Mutations at the interface of a nanobody with a DUF5679 domain-containing protein

The starting design was a 123-residue nanobody (VHH) that sat against the strands and adjoining loops of its target, a DUF5679 domain-containing protein from the unclassified Parcubacteria group. All structures and changes in binding described here were predicted, not measured.

Target sequence: MPEIEALCMTCKHDDEAQGKKNMTNVRIEESDGRYSARGDCPDCGSNMFKFMSEGDAKEFAEEAEIEIESGDDE

Starting nanobody: QVQLQESGGGLVQAGGSLRVSCAASGRSVSSLNTAWFRQAPGKEREFLAAMLRGFGPLYGDSVRGRFTISRDYAKNSVDLQLDGLRPEDTAVYYCAATVDDPDSLGDEEFDYWGQGTQVTVSS

The two are predicted to dock like this:
Amino acid sequence: MPEIEALCMTCKHDDEAQGKKNMTNVRIEESDGRYSARGDCPDCGSNMFKFMSEGDAKEFAEEAEIEIESGDDE
Amino acid sequence: QVQLQESGGGLVQAGGSLRVSCAASGRSVSSLNTAWFRQAPGKEREFLAAMLRGFGPLYGDSVRGRFTISRDYAKNSVDLQLDGLRPEDTAVYYCAATVDDPDSLGDEEFDYWGQGTQVTVSS
């Protein structure tokens, strides 16, 4: 199962994890040629976000069998 | 370059609502990655919400479902609607922004900061 590690801003003061968590409920989004992953912290539920290269985003989406969605700027 | 000015803070009773605004000058809010943080005395600065250019809003768990971030293009501001306020929400609320895509939502990723607006929630 593919994973995306990002910083959880709520947990970053936790010495054990240093705030780095593998997202849950991952969605890959694209806007104006920029790609990102968004998901939830498995420990506290805060939203997590990470910009990705096009190659990494497409590789993750294929491996996870999900669609790349359009971002929402409103 | 970019200047941010928060407004809308004040004193409110528990259960009440406030809307804080972050007016930007120098650039359109549509071209900024913007976030709201807060800090109570003696506490670490806490991430509340972010509106990254081209993507939908992101929230910290403590405020998810109670606070709503939005852009007001007519006023060139990023606003945070604070509902269901509790005494533990008492803090200085800071707006922050950057023109570059941040690597994370850490406060160190944001180049521009407002001076803050005080929100005080009485019991």

Numbering is sequential along each chain rather than by an antibody scheme, and residues belong to the nanobody unless assigned to the target. In CDR2, Phe55 lay among target residues including Glu29, Arg34, Phe49 and Phe51. Leu52 and Leu58 also touched target Phe49, and Tyr59 paired its backbone with that of target Asn47. In CDR3, Asp101 formed a salt bridge with target Arg34, as Asp107 and Glu108 did with target Lys12. The framework added contacts through Glu44, Phe47, Asp61 and Arg64.

The first variant changed Asp101 to Val in CDR3, and predicted affinity fell sharply. The aspartate had paired with target Arg34 and rested on target Phe51, whereas the valine variant could not be placed reliably. Valine cannot offset the charge of an arginine, which suggests that the salt bridge mattered. The starting design was retained.

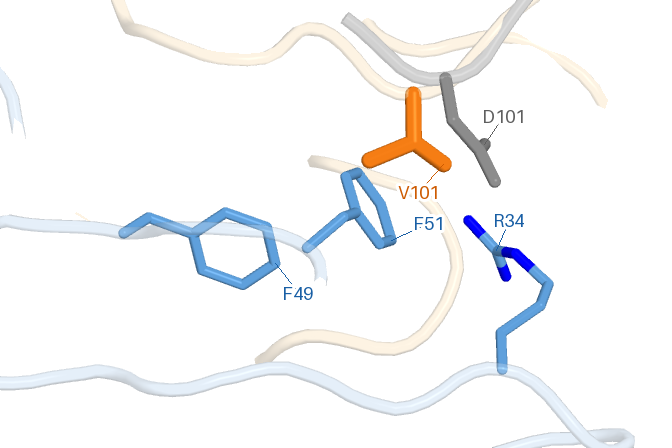
Asp101 to Val, laid onto the earlier design's pose, with the old side chain gray, the new one orange and target Arg34, Phe49 and Phe51 blue. Throughout, dashed lines are the polar contacts of just the one model drawn; the text goes by what most predictions agree on, which may be fewer bonds.

Mutating Asn33 to His in CDR1 was predicted to improve binding, giving a new best design so far. Asparagine had only grazed target Arg34, and histidine brushed target Phe51 as well, while Gly56 lost a backbone hydrogen bond to target Asp72. The ring may have covered the aromatic surface better, but such faint contacts explain little.

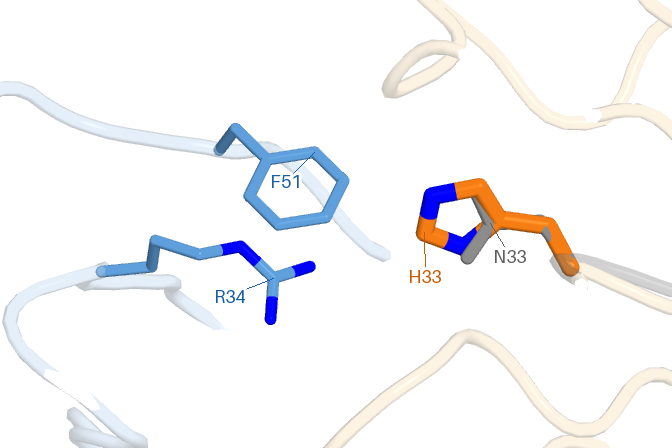
Asn33 to His, beside target Arg34 and Phe51.

With Leu52 changed to Trp in CDR2, the nanobody was predicted to bind more weakly, and leucine was kept. Tryptophan extended the contact with target Phe49 to Phe51, but salt bridges were lost from Arg64 to target Asp40 and from Glu108 to target Lys12. The bulky indole may have shifted the nanobody enough to disturb other parts of the interface.

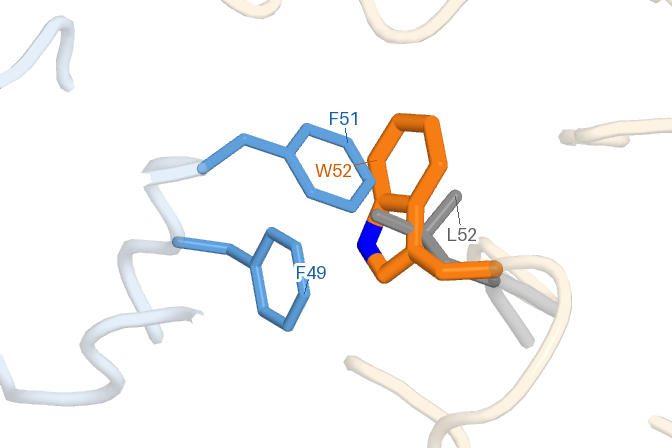
Leu52 to Trp, with target Phe49 and Phe51.

The next variant combined Gly54 to Asn with Tyr59 to Thr, both in CDR2, and predicted affinity fell. Both original residues had made backbone hydrogen bonds, Gly54 to target Ser31 and Asp72, and Tyr59 to target Asn47. No dependable arrangement emerged for the variant, so the cause remained unclear, and neither mutation was kept.

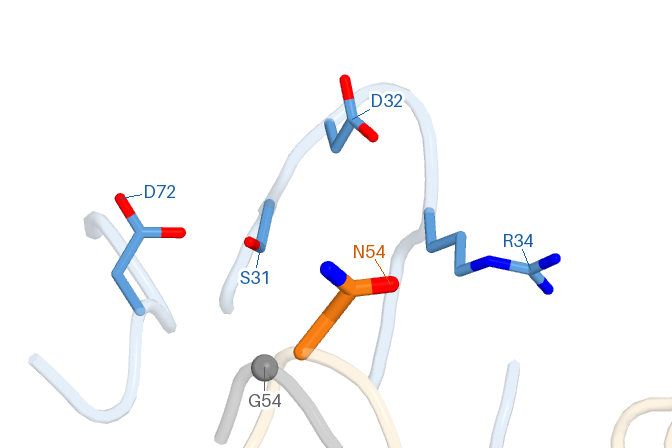
Gly54 to Asn, near target Ser31, Asp32, Arg34 and Asp72.

Changing Asp101 to Tyr and Pro102 to Met in CDR3 was predicted to impair binding, and the pair was dropped. Tyrosine lay against target Arg34 and replaced the salt bridge with a hydrogen bond, while methionine preserved proline's contact with target Phe51. Arg53 lost its backbone hydrogen bond to target Arg34, and Arg45 gained one to target His13. A neutral partner may suit that arginine less well than an acid, although the methionine could also have contributed.

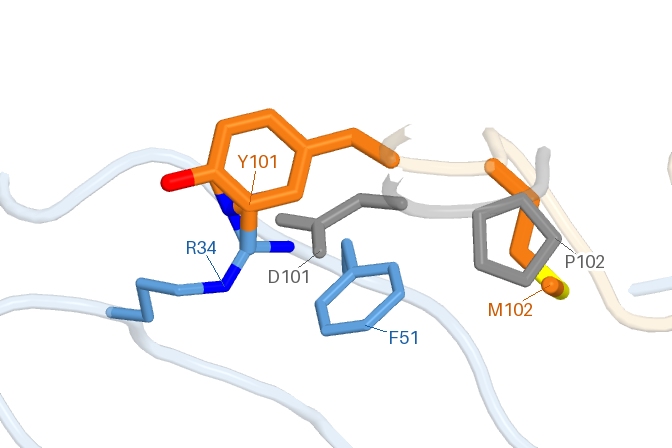
Asp101 to Tyr and Pro102 to Met, with target Arg34 and Phe51.

When Gly56 was changed to His in CDR2 and Leu105 to Ile in CDR3, predicted affinity rose, and both were carried forward. Histidine kept glycine's backbone hydrogen bond to target Arg38, added a hydrogen bond to target Glu29, and leaned on Gly71 and Asp72 in the target's tail. Isoleucine retained the contact with target Met9 and also reached target Phe49 and Phe51. Together, these additions presumably outweighed the lost salt bridge between Glu108 and target Lys12.

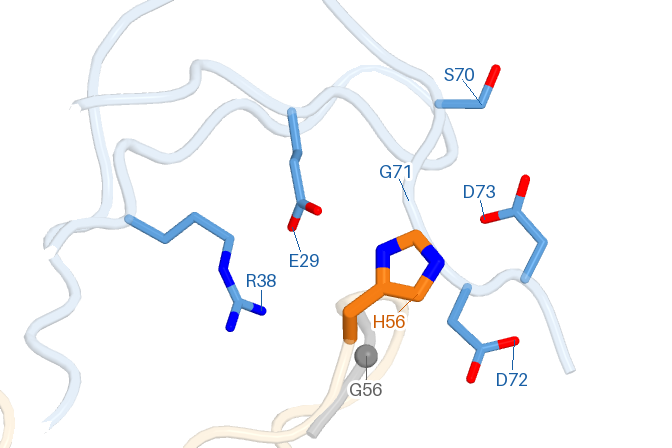
Gly56 to His, among target Glu29, Arg38, Gly71 and Asp72.

A variant carrying Phe55 to Asn and Tyr59 to Ser was predicted to bind far more weakly and was set aside. Phe55 had been surrounded by target Glu29 to Ser31, Arg34 to Ser36, Phe49 and Phe51, while the Tyr59 backbone had bonded to target Asn47. The new complex was too uncertain to interpret. Removing the well-packed ring at position 55 is a plausible cause, though its effect was not isolated.

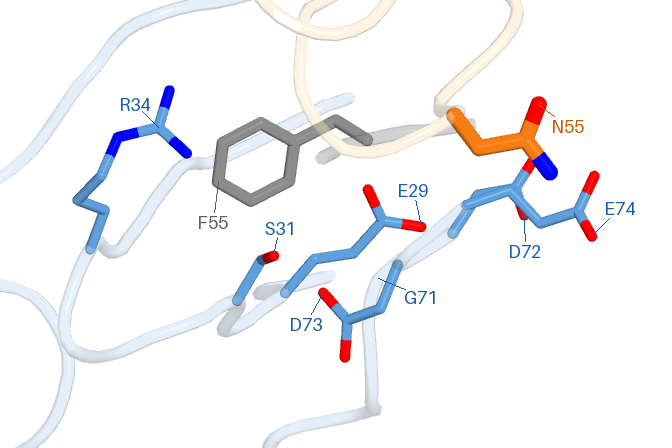
Phe55 to Asn, superimposed on the earlier design's pose, near target Glu29, Ser31 and Arg34.

Mutating Gly54 to Gln together with Phe55 to Glu caused a large fall in predicted affinity, and neither was retained. The variant had no trustworthy placement, so the fate of glycine's bonds to target Ser31 and Asp72 was unknown. A carboxylate at position 55 would probably be ill suited to a site bordered by the target's phenylalanines and its acidic Glu29.

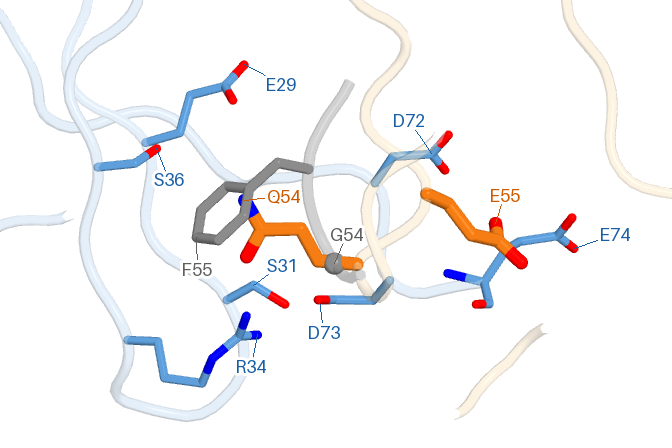
Phe55 to Glu and Gly54 to Gln, laid onto the earlier design's pose, with target Glu29, Ser31, Arg34 and Asp72.

Reverting His33 to Asn while changing Gly54 to Lys left predicted affinity about the same, and the best design so far stood. Asn33 rested on target Phe51, which histidine had only skimmed. Lys54 exchanged glycine's bonds for a salt bridge with target Asp32 and a backbone hydrogen bond with target Asp73. Arg53 packed against target Arg34 and Phe51 but lost its hydrogen bond to the former, so gains and losses may have cancelled.

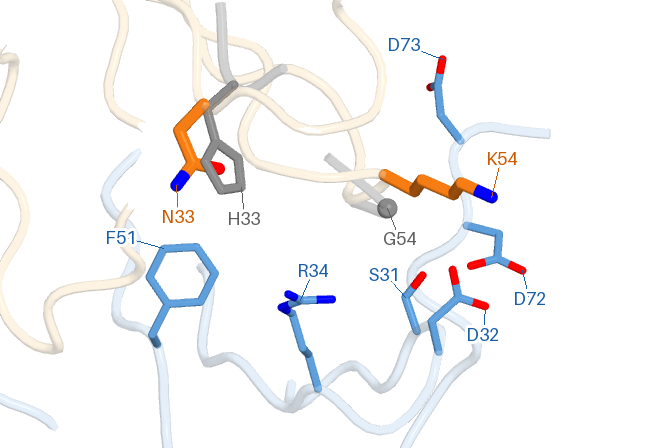
Gly54 to Lys and His33 to Asn, with target Asp32, Arg34, Phe51 and Asp73.

The combination of Phe55 to Tyr and Asp107 to Glu was predicted to impair binding severely and was discarded. Phe55 had been closely enclosed and Asp107 had paired with target Lys12, but their replacements could not be positioned with confidence. Although both mutations were conservative, the site around the ring may have lacked room for a hydroxyl. An effect of the longer acid could not be excluded.

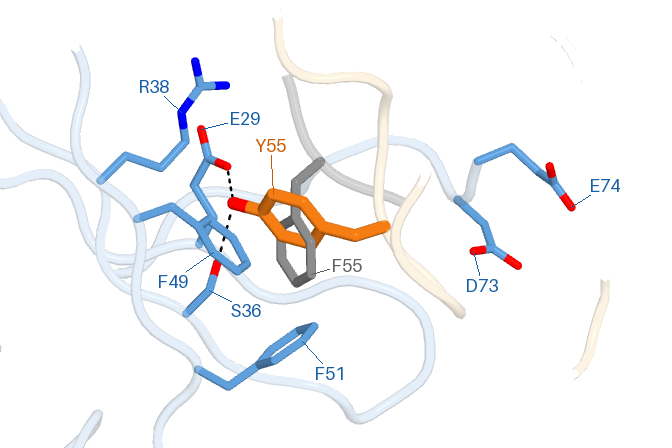
Phe55 to Tyr, among target Glu29, Ser36, Arg38, Phe49 and Phe51.

With Leu52 changed to Phe and Leu58 to Asn, the nanobody was predicted to bind more tightly and became the best design so far. Phe52 touched target Phe51 as well as Phe49, Asn58 kept leucine's contacts with target Arg38, Asn47 and Phe49, and His56 lost its backbone bond to target Arg38. Tryptophan at position 52 had reached the same aromatic pair, so the smaller phenyl ring may have fitted with less disruption. The gain could equally have come from the polar Asn58.

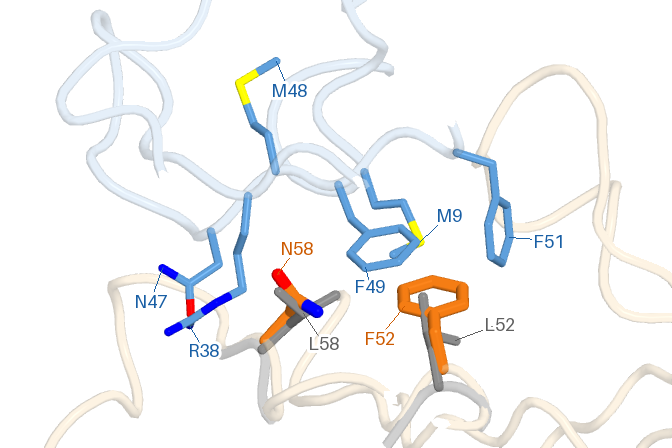
Leu58 to Asn and Leu52 to Phe, with target Arg38, Asn47, Phe49 and Phe51.

Next, Phe55 was changed to Ser and Ser104 to Asn, and predicted affinity fell steeply. Ser104 in CDR3 had made only glancing contact with target Leu7, whereas Phe55 had packed across the target's strands. Loss of the ring therefore seemed the likelier cause, though no reliable structure was available to confirm it. Neither mutation was kept.

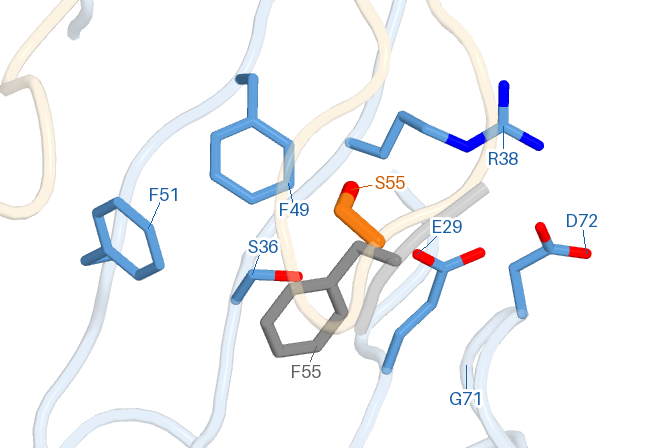
Phe55 to Ser, overlaid on the earlier design's pose, near target Glu29, Ser36, Phe49 and Phe51.

Changing Ser104 to Asp and Asp107 to Lys was predicted to improve binding, and both were carried forward. Asp104 settled against target Leu7 and formed salt bridges with target Lys20 and Lys50. Lys107 gave up the bridge to target Lys12 and merely brushed target Met9, but framework Glu44 moved from target His13 to pair with that lysine. The benefit plausibly came from placing an acid between the target's lysines, although neither mutation was tested alone.

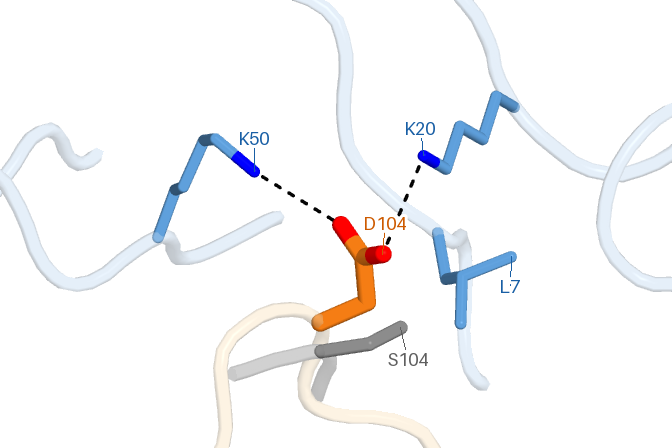
Ser104 to Asp, with target Leu7, Lys20 and Lys50.

On reverting His56 to Gly, predicted affinity fell, so histidine stayed. Its contacts with target Glu29, Gly71 and Asp72 disappeared, as did the backbone bond from Gly54 to target Asp72. New backbone hydrogen bonds from Gly56 and Pro57 to target Arg38 apparently did not compensate. This single mutation supported a contribution from His56 itself, which had originally arrived with Ile105.

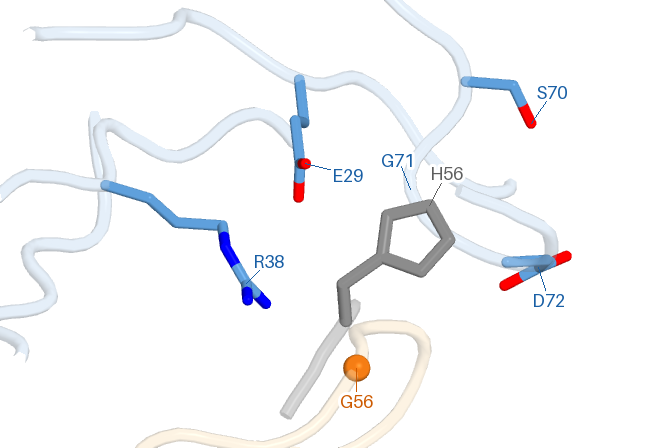
His56 to Gly, beside target Glu29, Arg38, Gly71 and Asp72.

Gly54 to Lys, now on its own, was predicted to impair binding and was not adopted. Lysine again traded glycine's bonds to target Ser31 and Asp72 for links to target Asp32 and Asp73. Meanwhile, Phe52 left target Phe51, and backbone hydrogen bonds were lost from Arg53 to target Arg34 and from His56 to target Glu29. The side chain seemed to rearrange CDR2, at a cost that depended on the surrounding sequence, since the earlier Lys54 variant had been neutral.

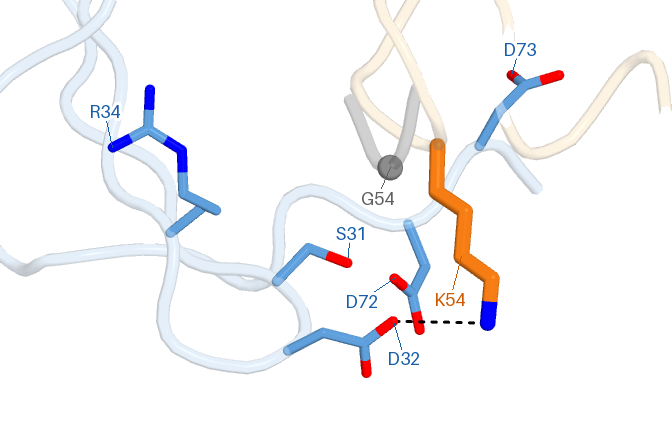
Gly54 to Lys, near target Ser31, Asp32, Asp72 and Asp73.

A variant with His33 to Phe and Pro102 to Ile was predicted to bind much more weakly and was dropped. Both original residues had rested on target Phe51, whereas Phe33 met target Phe49 and Ile102 met target Arg34. Phe52 lost its contact with target Phe49, and Arg53 and Gly54 lost backbone bonds to target Arg34 and Ser31, respectively. The larger side chains may have crowded CDR2 out of position.

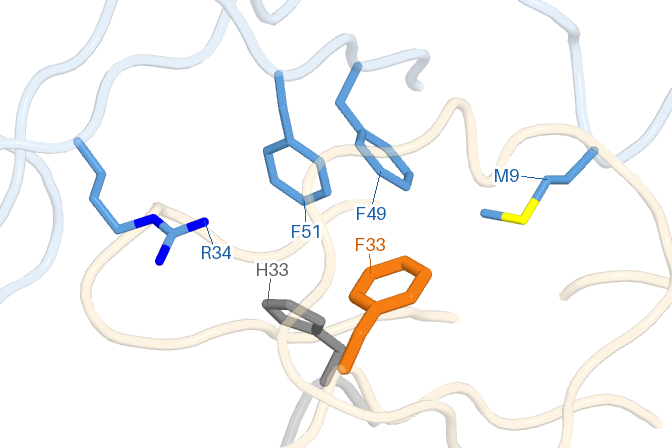
His33 to Phe, with target Met9, Arg34, Phe49 and Phe51.

When Gly54 was mutated to Asn and His56 to Arg, predicted affinity fell, leaving the best design so far unchanged. Arg56 formed salt bridges with target Glu29 and Glu69 but came close to the positive charge of target Arg38. Asn54 bonded to the backbone of target Asp73 instead of to Ser31 and Asp72, and Arg53 lost its bond to target Arg34. Charge repulsion, a displaced loop or both could have outweighed the new bridges.

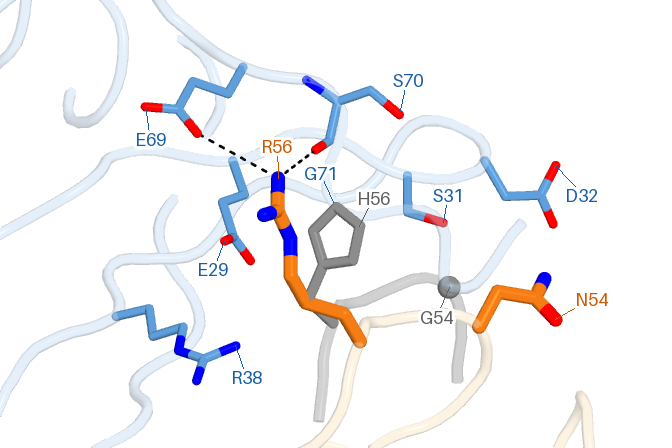
His56 to Arg and Gly54 to Asn, among target Glu29, Ser31, Arg38 and Glu69.

Lengthening Asp104 to Glu made essentially no difference to predicted affinity, and aspartate was retained. Glutamate preserved the contact with target Leu7 and the salt bridges to target Lys20 and Lys50, although Asp103 lost a backbone hydrogen bond to the latter. Charge appeared to matter more than length here, perhaps because lysine side chains are flexible.

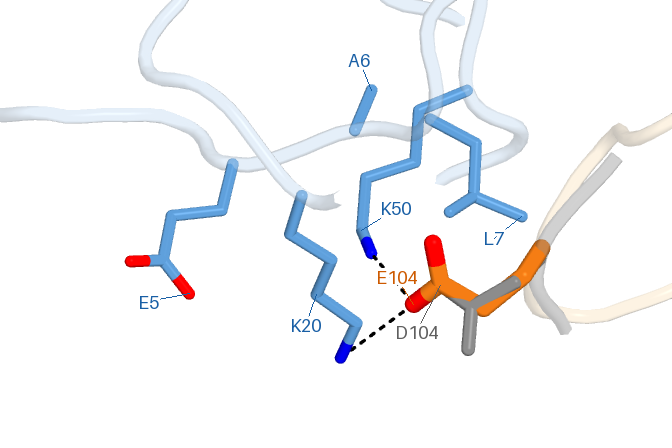
Asp104 to Glu, beside target Leu7, Lys20 and Lys50.

The best design overall carried Asn33 to His, Leu52 to Phe, Gly56 to His, Leu58 to Asn, Ser104 to Asp, Leu105 to Ile and Asp107 to Lys. It was predicted to bind far more tightly than the starting design, and its interface was modelled with confidence.

Final nanobody: QVQLQESGGGLVQAGGSLRVSCAASGRSVSSLHTAWFRQAPGKEREFLAAMFRGFHPNYGDSVRGRFTISRDYAKNSVDLQLDGLRPEDTAVYYCAATVDDPDDIGKEEFDYWGQGTQVTVSS

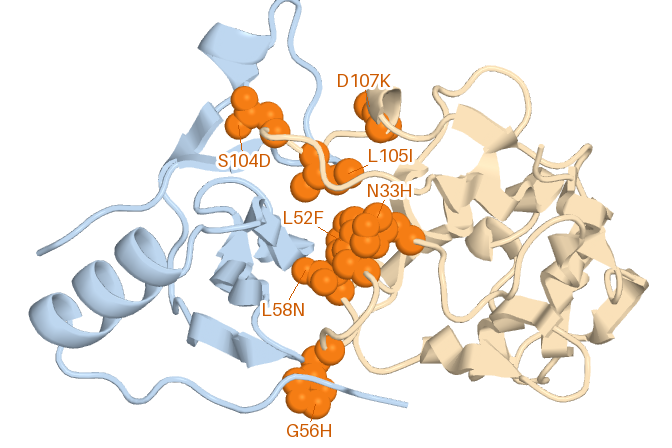
The whole final complex, with the target pale blue, the nanobody pale orange and the side chains that differ from the start as orange spheres.

Overall, the predictions favored a binder that covered target Phe49 and Phe51 with closely fitting side chains and met the nearby basic residues with acids. CDR2 carried much of the interface through Phe52, Phe55 and His56, with glycine at position 54 apparently preserving the loop's backbone bonds. His33, Pro102 and Ile105 added to the cover of the aromatic patch. In CDR3, the favored pattern was aspartate at position 101 for target Arg34 and either acid at position 104 for target Lys20 and Lys50.

The predictions argued against removing the charge at position 101, placing tryptophan at position 52, or enlarging positions 33 and 102 together. Every variant lacking Phe55 was predicted to bind far more weakly, although each carried a second mutation. New salt bridges from basic residues at positions 54 and 56 brought no predicted gain, and were accompanied by the loss of existing CDR2 contacts.